# Designing a minibinder against a bacterial mRNA interferase

The target is a bacterial mRNA interferase: MIRGEIWWVDLGIPFGSEPGFKRPVLIIQDDSFNQSNINTIVSIAITSNLNLSEAPGNVFISKKDSSLSKDSVINVSQIVTLDKERFLNKAGKLKSNKLGEVEIGLKLVTGLD

The starting binder is: SIEELLADKLTDYEVAADVEDAAQSRGAVATTYEIAGFLVTGWFDADGEPVALAIVPEDPRLDGTEVPDDAFDEIRSELPESLADLVDRARR

All structures and outcomes here come from computation, and none has been measured in an experiment.

## The binder's first helix and first strand

Q: How does predicted affinity change with the binder swap D21S?

A: It falls. In helix 1, Asp21 forms a salt bridge with the target's Arg23 and hydrogen bonds with its Thr47 and Ser48. Serine is shorter and uncharged, so it probably cannot sustain this network, though the variant has no reliable pose to confirm that. The starting binder remains the working design.

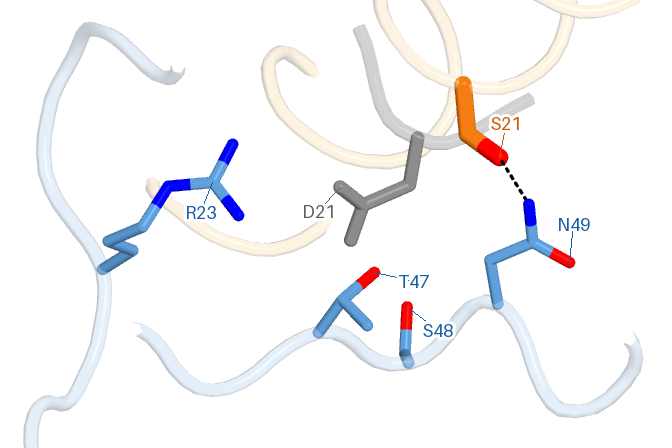
D21S near target Arg23, Thr47, Ser48 and Asn49, with the old side chain gray, the new one orange and target residues blue. Here and below, any dashes link polar atoms that lie close in one sampled model; only those that persist from model to model count as bonds in the text.

Q: Is binding up, down or flat after A17Q and D18N?

A: Down, by prediction. Ala17 rests against the target's Arg23, and Asp18 pairs with its Lys70. Glutamine may crowd the first site, while asparagine removes the charge at the second. The new pose is uncertain, and the two effects cannot be separated.

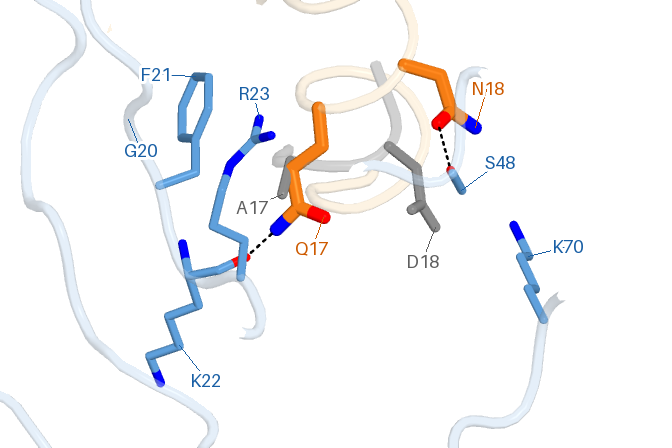
A17Q and D18N, with target residues including Arg23, Ser48 and Lys70.

Q: Would E14D be likely to compromise the binder's hold?

A: Yes, the modelled hold weakens. Glu14 lies against the target's Trp8 and Lys22. Aspartate keeps the charge but is one carbon shorter, which suggests that reach matters here, although its own contacts are unresolved.

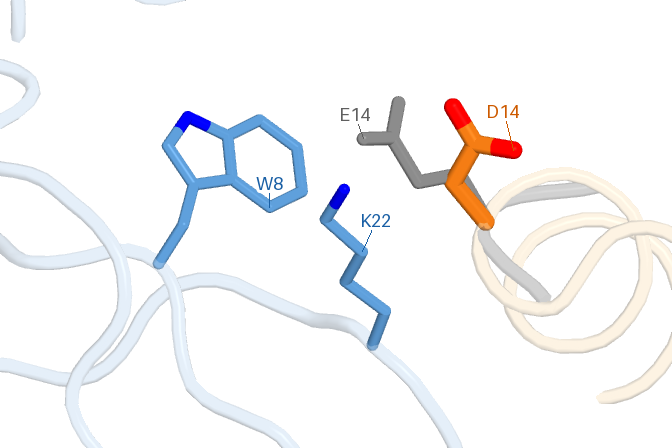
E14D beside target Trp8 and Lys22.

Q: Is the variant with A16F and A17D at least as good as the working design?

A: No, its predicted binding falls short. These helix alanines sit against the target's Phe21 and Arg23, respectively. There may be too little room for a ring or a carboxylate, but without a dependable pose neither swap can be singled out.

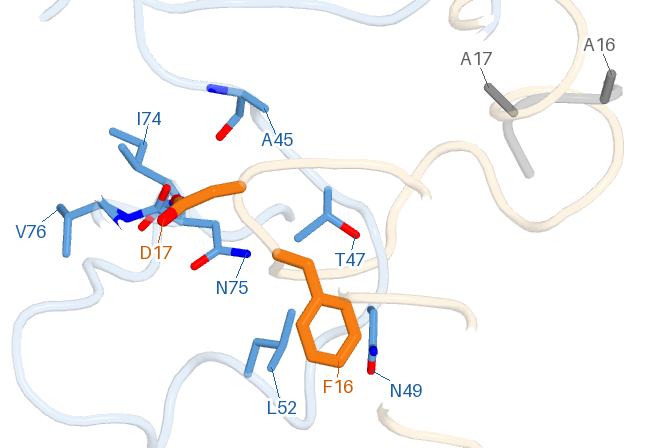
A16F and A17D laid onto the earlier design's pose, with target residues including Thr47, Asn49 and Asn75.

Q: Which way does binding move with E20F?

A: Downward, in the model. Glu20 touches the target's Pro14, Pro19 and Phe21, hydrogen bonds to its Gly20 backbone and forms a salt bridge with its Arg23. Phenylalanine can supply neither polar link, a plausible reason why the variant finds no convincing placement.

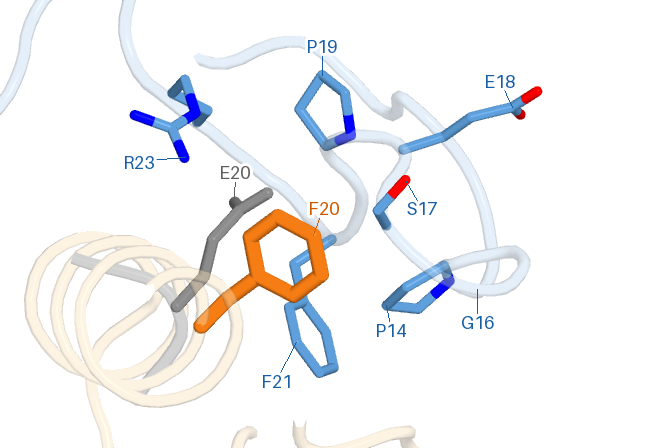
E20F among target residues including Pro14, Pro19, Phe21 and Arg23.

Q: How do E20Y and A30Q affect the bound state?

A: It is predicted to be destabilised. Tyrosine puts another bulky ring in place of Glu20. Ala30, in strand 1, bonds backbone to backbone with the target's Gly16, as glutamine could in principle too. The previous round casts suspicion on the ring, but the pose is too uncertain to tell.

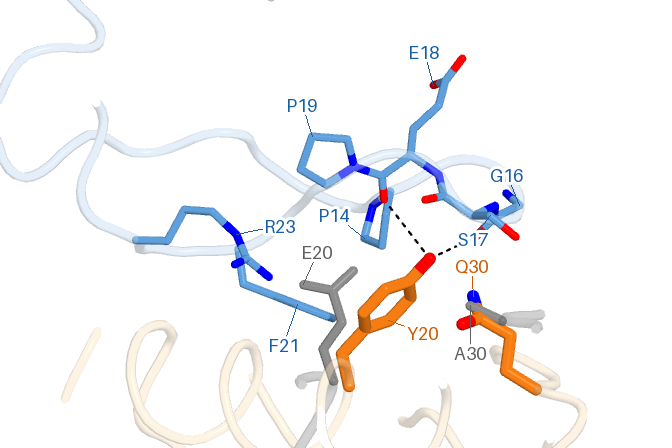
E20Y and A30Q, with target residues including Gly16, Pro19, Phe21 and Arg23.

## Around the target's Phe21, Lys22 and Arg23

Q: What happens to predicted affinity with Y13P?

A: It rises sharply, and this variant becomes the working design. Tyr13 leans on the target's Phe21 and Lys22. Proline gives up Phe21 but still touches Lys22 and gains a hydrogen bond between their backbones. The backbone of binder Ala17 also gains a bond to target Arg23. Proline often suits the start of a helix, and its rigidity may position the main chain for these bonds.

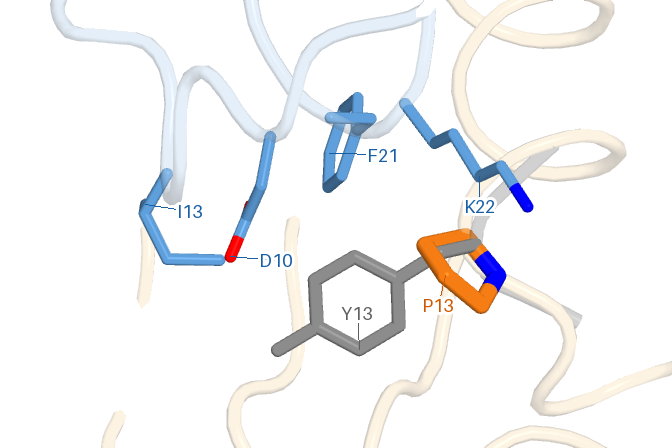
Y13P beside target Asp10, Ile13, Phe21 and Lys22.

Q: Does A16G send binding up, send it down or leave it flat?

A: Predicted binding goes down, so Ala16 stays. Without its methyl group, this position only grazes the target's Phe21, and the bond from binder Ala17 to target Arg23 disappears. Binder Ala54 and Val56 gain contact with Phe21, apparently without making up the loss. Glycine's flexibility may also loosen the helix.

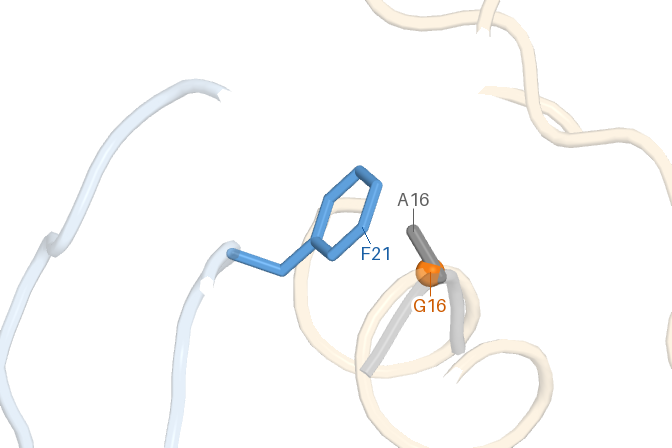
A16G beside target Phe21.

Q: Are A16E and Q24F likely to loosen the binder's grip?

A: Yes, the expected loss is large. Glutamate brings a charge to the spot where Ala16 meets the target's Phe21 ring. Phenylalanine cannot replace the hydrogen bond from Gln24, further along helix 1, to the target's Ser17 backbone. Either could be responsible, as no clear pose emerges.

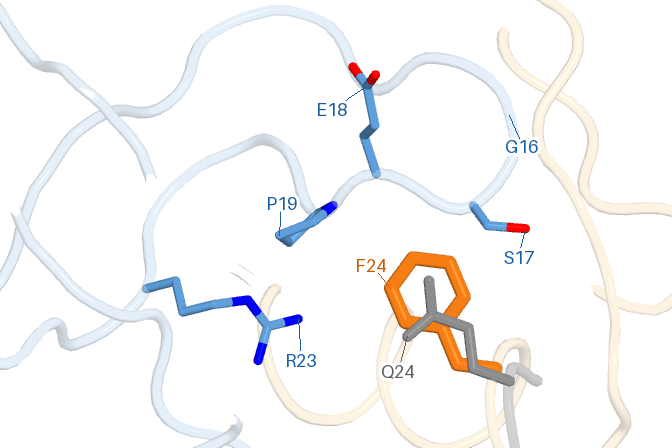
Q24F with target Gly16, Ser17, Glu18, Pro19 and Arg23.

Q: Does the variant with A17V and A30S clear the bar set by the working design?

A: No, it is predicted to fall far short. Branched valine is less suited to a helix and may disturb the close fit of Ala17 against target Arg23. Serine alters the strand residue whose backbone bonds to target Gly16. The variant cannot be placed reliably, so the cause stays open.

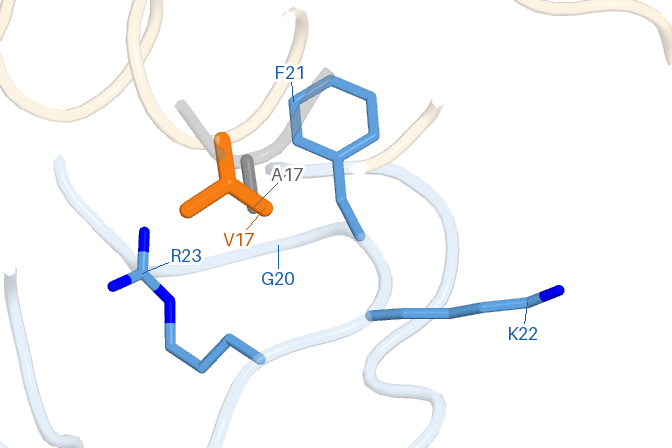
A17V beside target Gly20, Phe21, Lys22 and Arg23.

## Facing the target's loops

Q: In which direction do D18E and E20A move binding?

A: Steeply downward, as computed. Alanine cannot make Glu20's polar links to target Gly20 and Arg23, and lengthening Asp18 may misalign its salt bridge with target Lys70. Both ideas rest on the old contacts, since the new ones are undetermined.

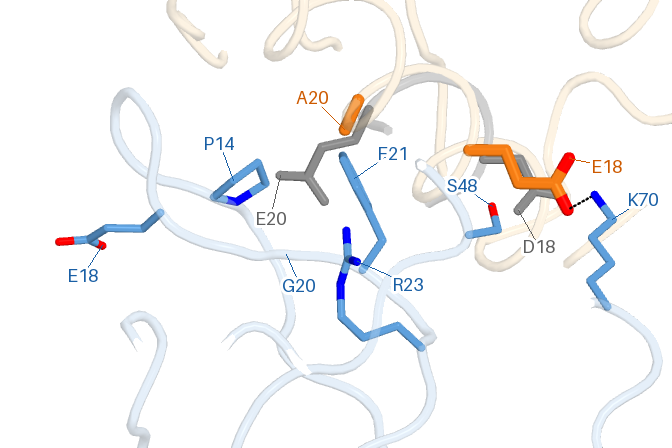
D18E and E20A, with target residues including Gly20, Arg23, Ser48 and Lys70.

Q: What is the impact of S25A on the bound state?

A: The modelled bound state is essentially unaltered. Serine and alanine at this helix position both just brush the target's Asn49 and Asn51, so the hydroxyl seems to add little. The working design keeps Ser25.

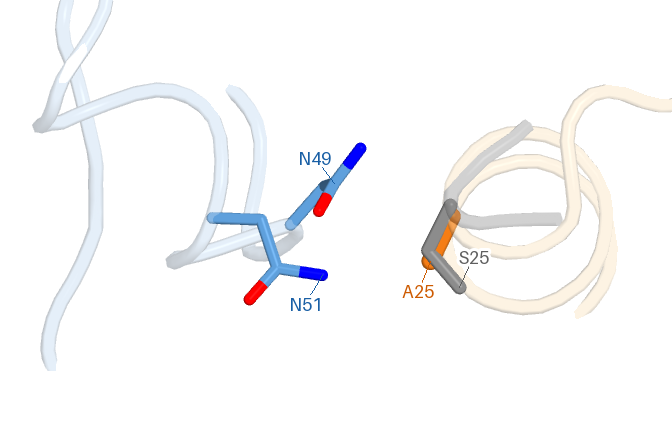
S25A near target Asn49 and Asn51.

Q: How does predicted affinity respond to E20Q?

A: It rises, and the swap is carried forward. Glutamine trades the salt bridge with target Arg23 for a hydrogen bond, keeps the bond to the target's Gly20 backbone and adds one to its Glu18 backbone. An amide both donates and accepts hydrogen bonds, which may suit this loop.

Elsewhere, binder Asp18 gains a bond to target Ser48, and Gln24 settles against target Ser17. Binder Val29 and Ala30 let go of target Gly16, and Thr41 leaves target Phe21.

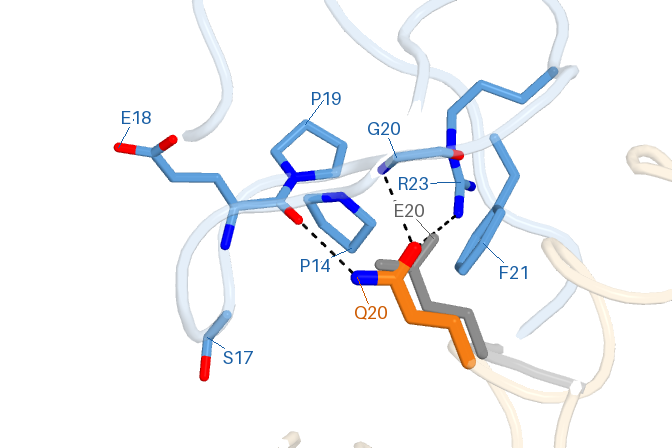
E20Q among target residues including Glu18, Gly20, Phe21 and Arg23.

Q: Up, down or flat: where is binding after T11A and L39H?

A: Up, by prediction, and both swaps join the working design. Position 11, in a binder loop, makes no lasting target contact before or after. In strand 2, histidine lies against the target's Ile13, as leucine does before the swap. These contacts do not explain the gain, and neither swap can take sole credit.

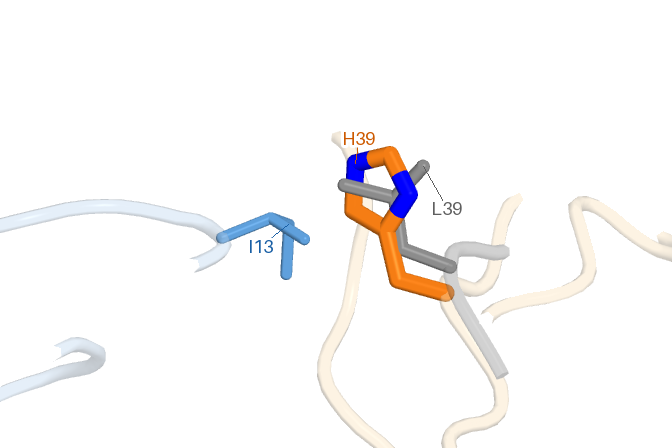
L39H beside target Ile13.

Q: Would Q20L be expected to weaken the hold on the target?

A: Yes, the predicted hold is far weaker. Leucine touches the target's Pro14, Gly20 and Phe21 but loses glutamine's hydrogen bonds to Glu18, Gly20 and Arg23. Nearby, binder Asp21 takes over from Asp18 in bonding to target Ser48 and loses its link to Asn49, while Gln24 eases away from target Ser17. Nonpolar contact seems a poor substitute for hydrogen bonds at position 20.

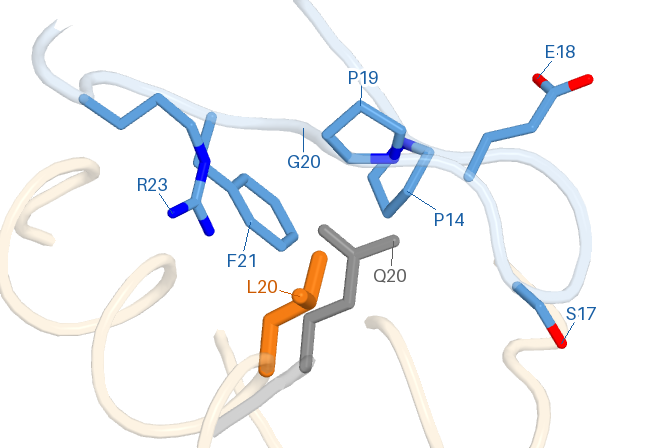
Q20L among target residues including Pro14, Glu18, Gly20, Phe21 and Arg23.

Q: Does the variant with Q20R and Q24M measure up to the working design?

A: No, its computed binding falls far below, with no trustworthy pose. Arginine would bring a long, positive side chain near the target's Arg23, and methionine lacks the amide with which Gln24 bonds to target Ser17. Both may contribute.

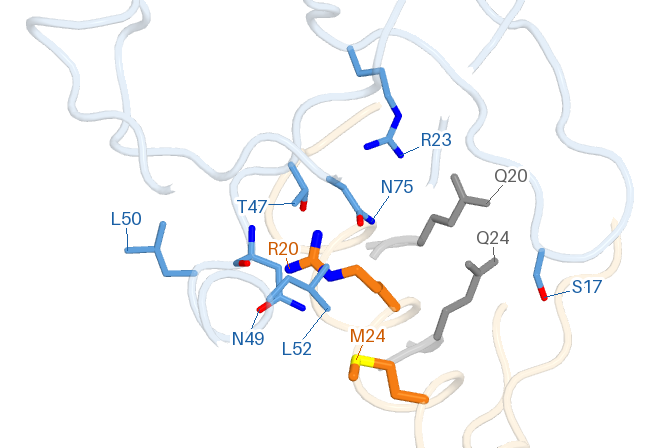
Q20R and Q24M laid onto the earlier design's pose, with target residues including Ser17, Arg23 and Asn49.

Q: What do Q20I and D21H do to the bound state?

A: They are predicted to destabilise it greatly, and neither is kept. Gln20 and Asp21 both engage the target's Arg23, and Asp21 also bonds to its Thr47 and Asn49. Isoleucine has no polar group and histidine no negative charge, so this network probably unravels, though the resulting pose is unclear.

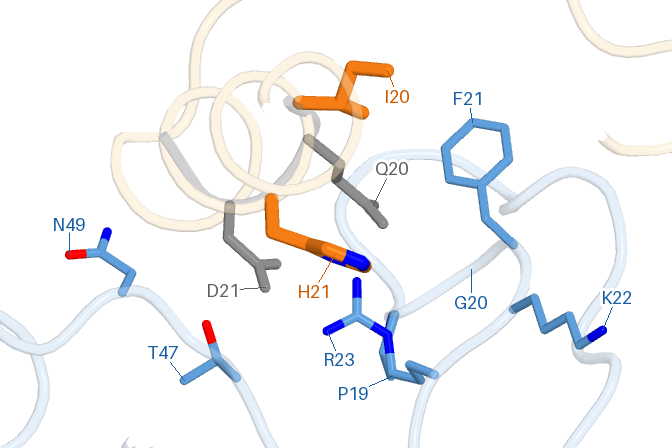
Q20I and D21H laid onto the earlier design's pose, with target residues including Gly20, Arg23, Thr47 and Asn49.

## The interface as a whole

The best design carries T11A, Y13P, E20Q and L39H. It is predicted to bind far better than the start, and its interface is modelled with confidence.

Its sequence is: SIEELLADKLADPEVAADVQDAAQSRGAVATTYEIAGFHVTGWFDADGEPVALAIVPEDPRLDGTEVPDDAFDEIRSELPESLADLVDRARR

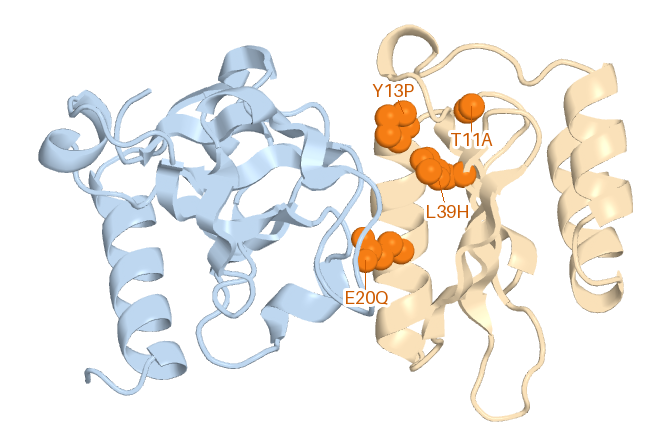
The final complex, with the target pale blue, the binder pale orange and the side chains changed by T11A, Y13P, E20Q and L39H as orange spheres.

The predictions favor a binder whose first helix fits closely against the target's Phe21, Lys22 and Arg23. On that helix they favor proline at 13, the reach of glutamate at 14 and small alanines at 16 and 17. Position 20 does best with glutamine, which bonds to both the target's loop backbone and its Arg23, and position 21 with aspartate, which pairs with the same arginine.

Binder Asp18 and Gln24 add polar links to target Lys70, Ser48 and Ser17, although they, like Ala17, are only tested in paired swaps. From the binder's strands, Thr32 and His39 cover target Ile13, while Trp43 and Val56 cover target Phe21.

The predictions disfavor aromatic or aliphatic side chains at binder position 20 and shorter ones at 14, 16 or 21. With less certainty, they also argue against bulk or charge at 16 and 17, arginine at 20 and nonpolar residues at 24.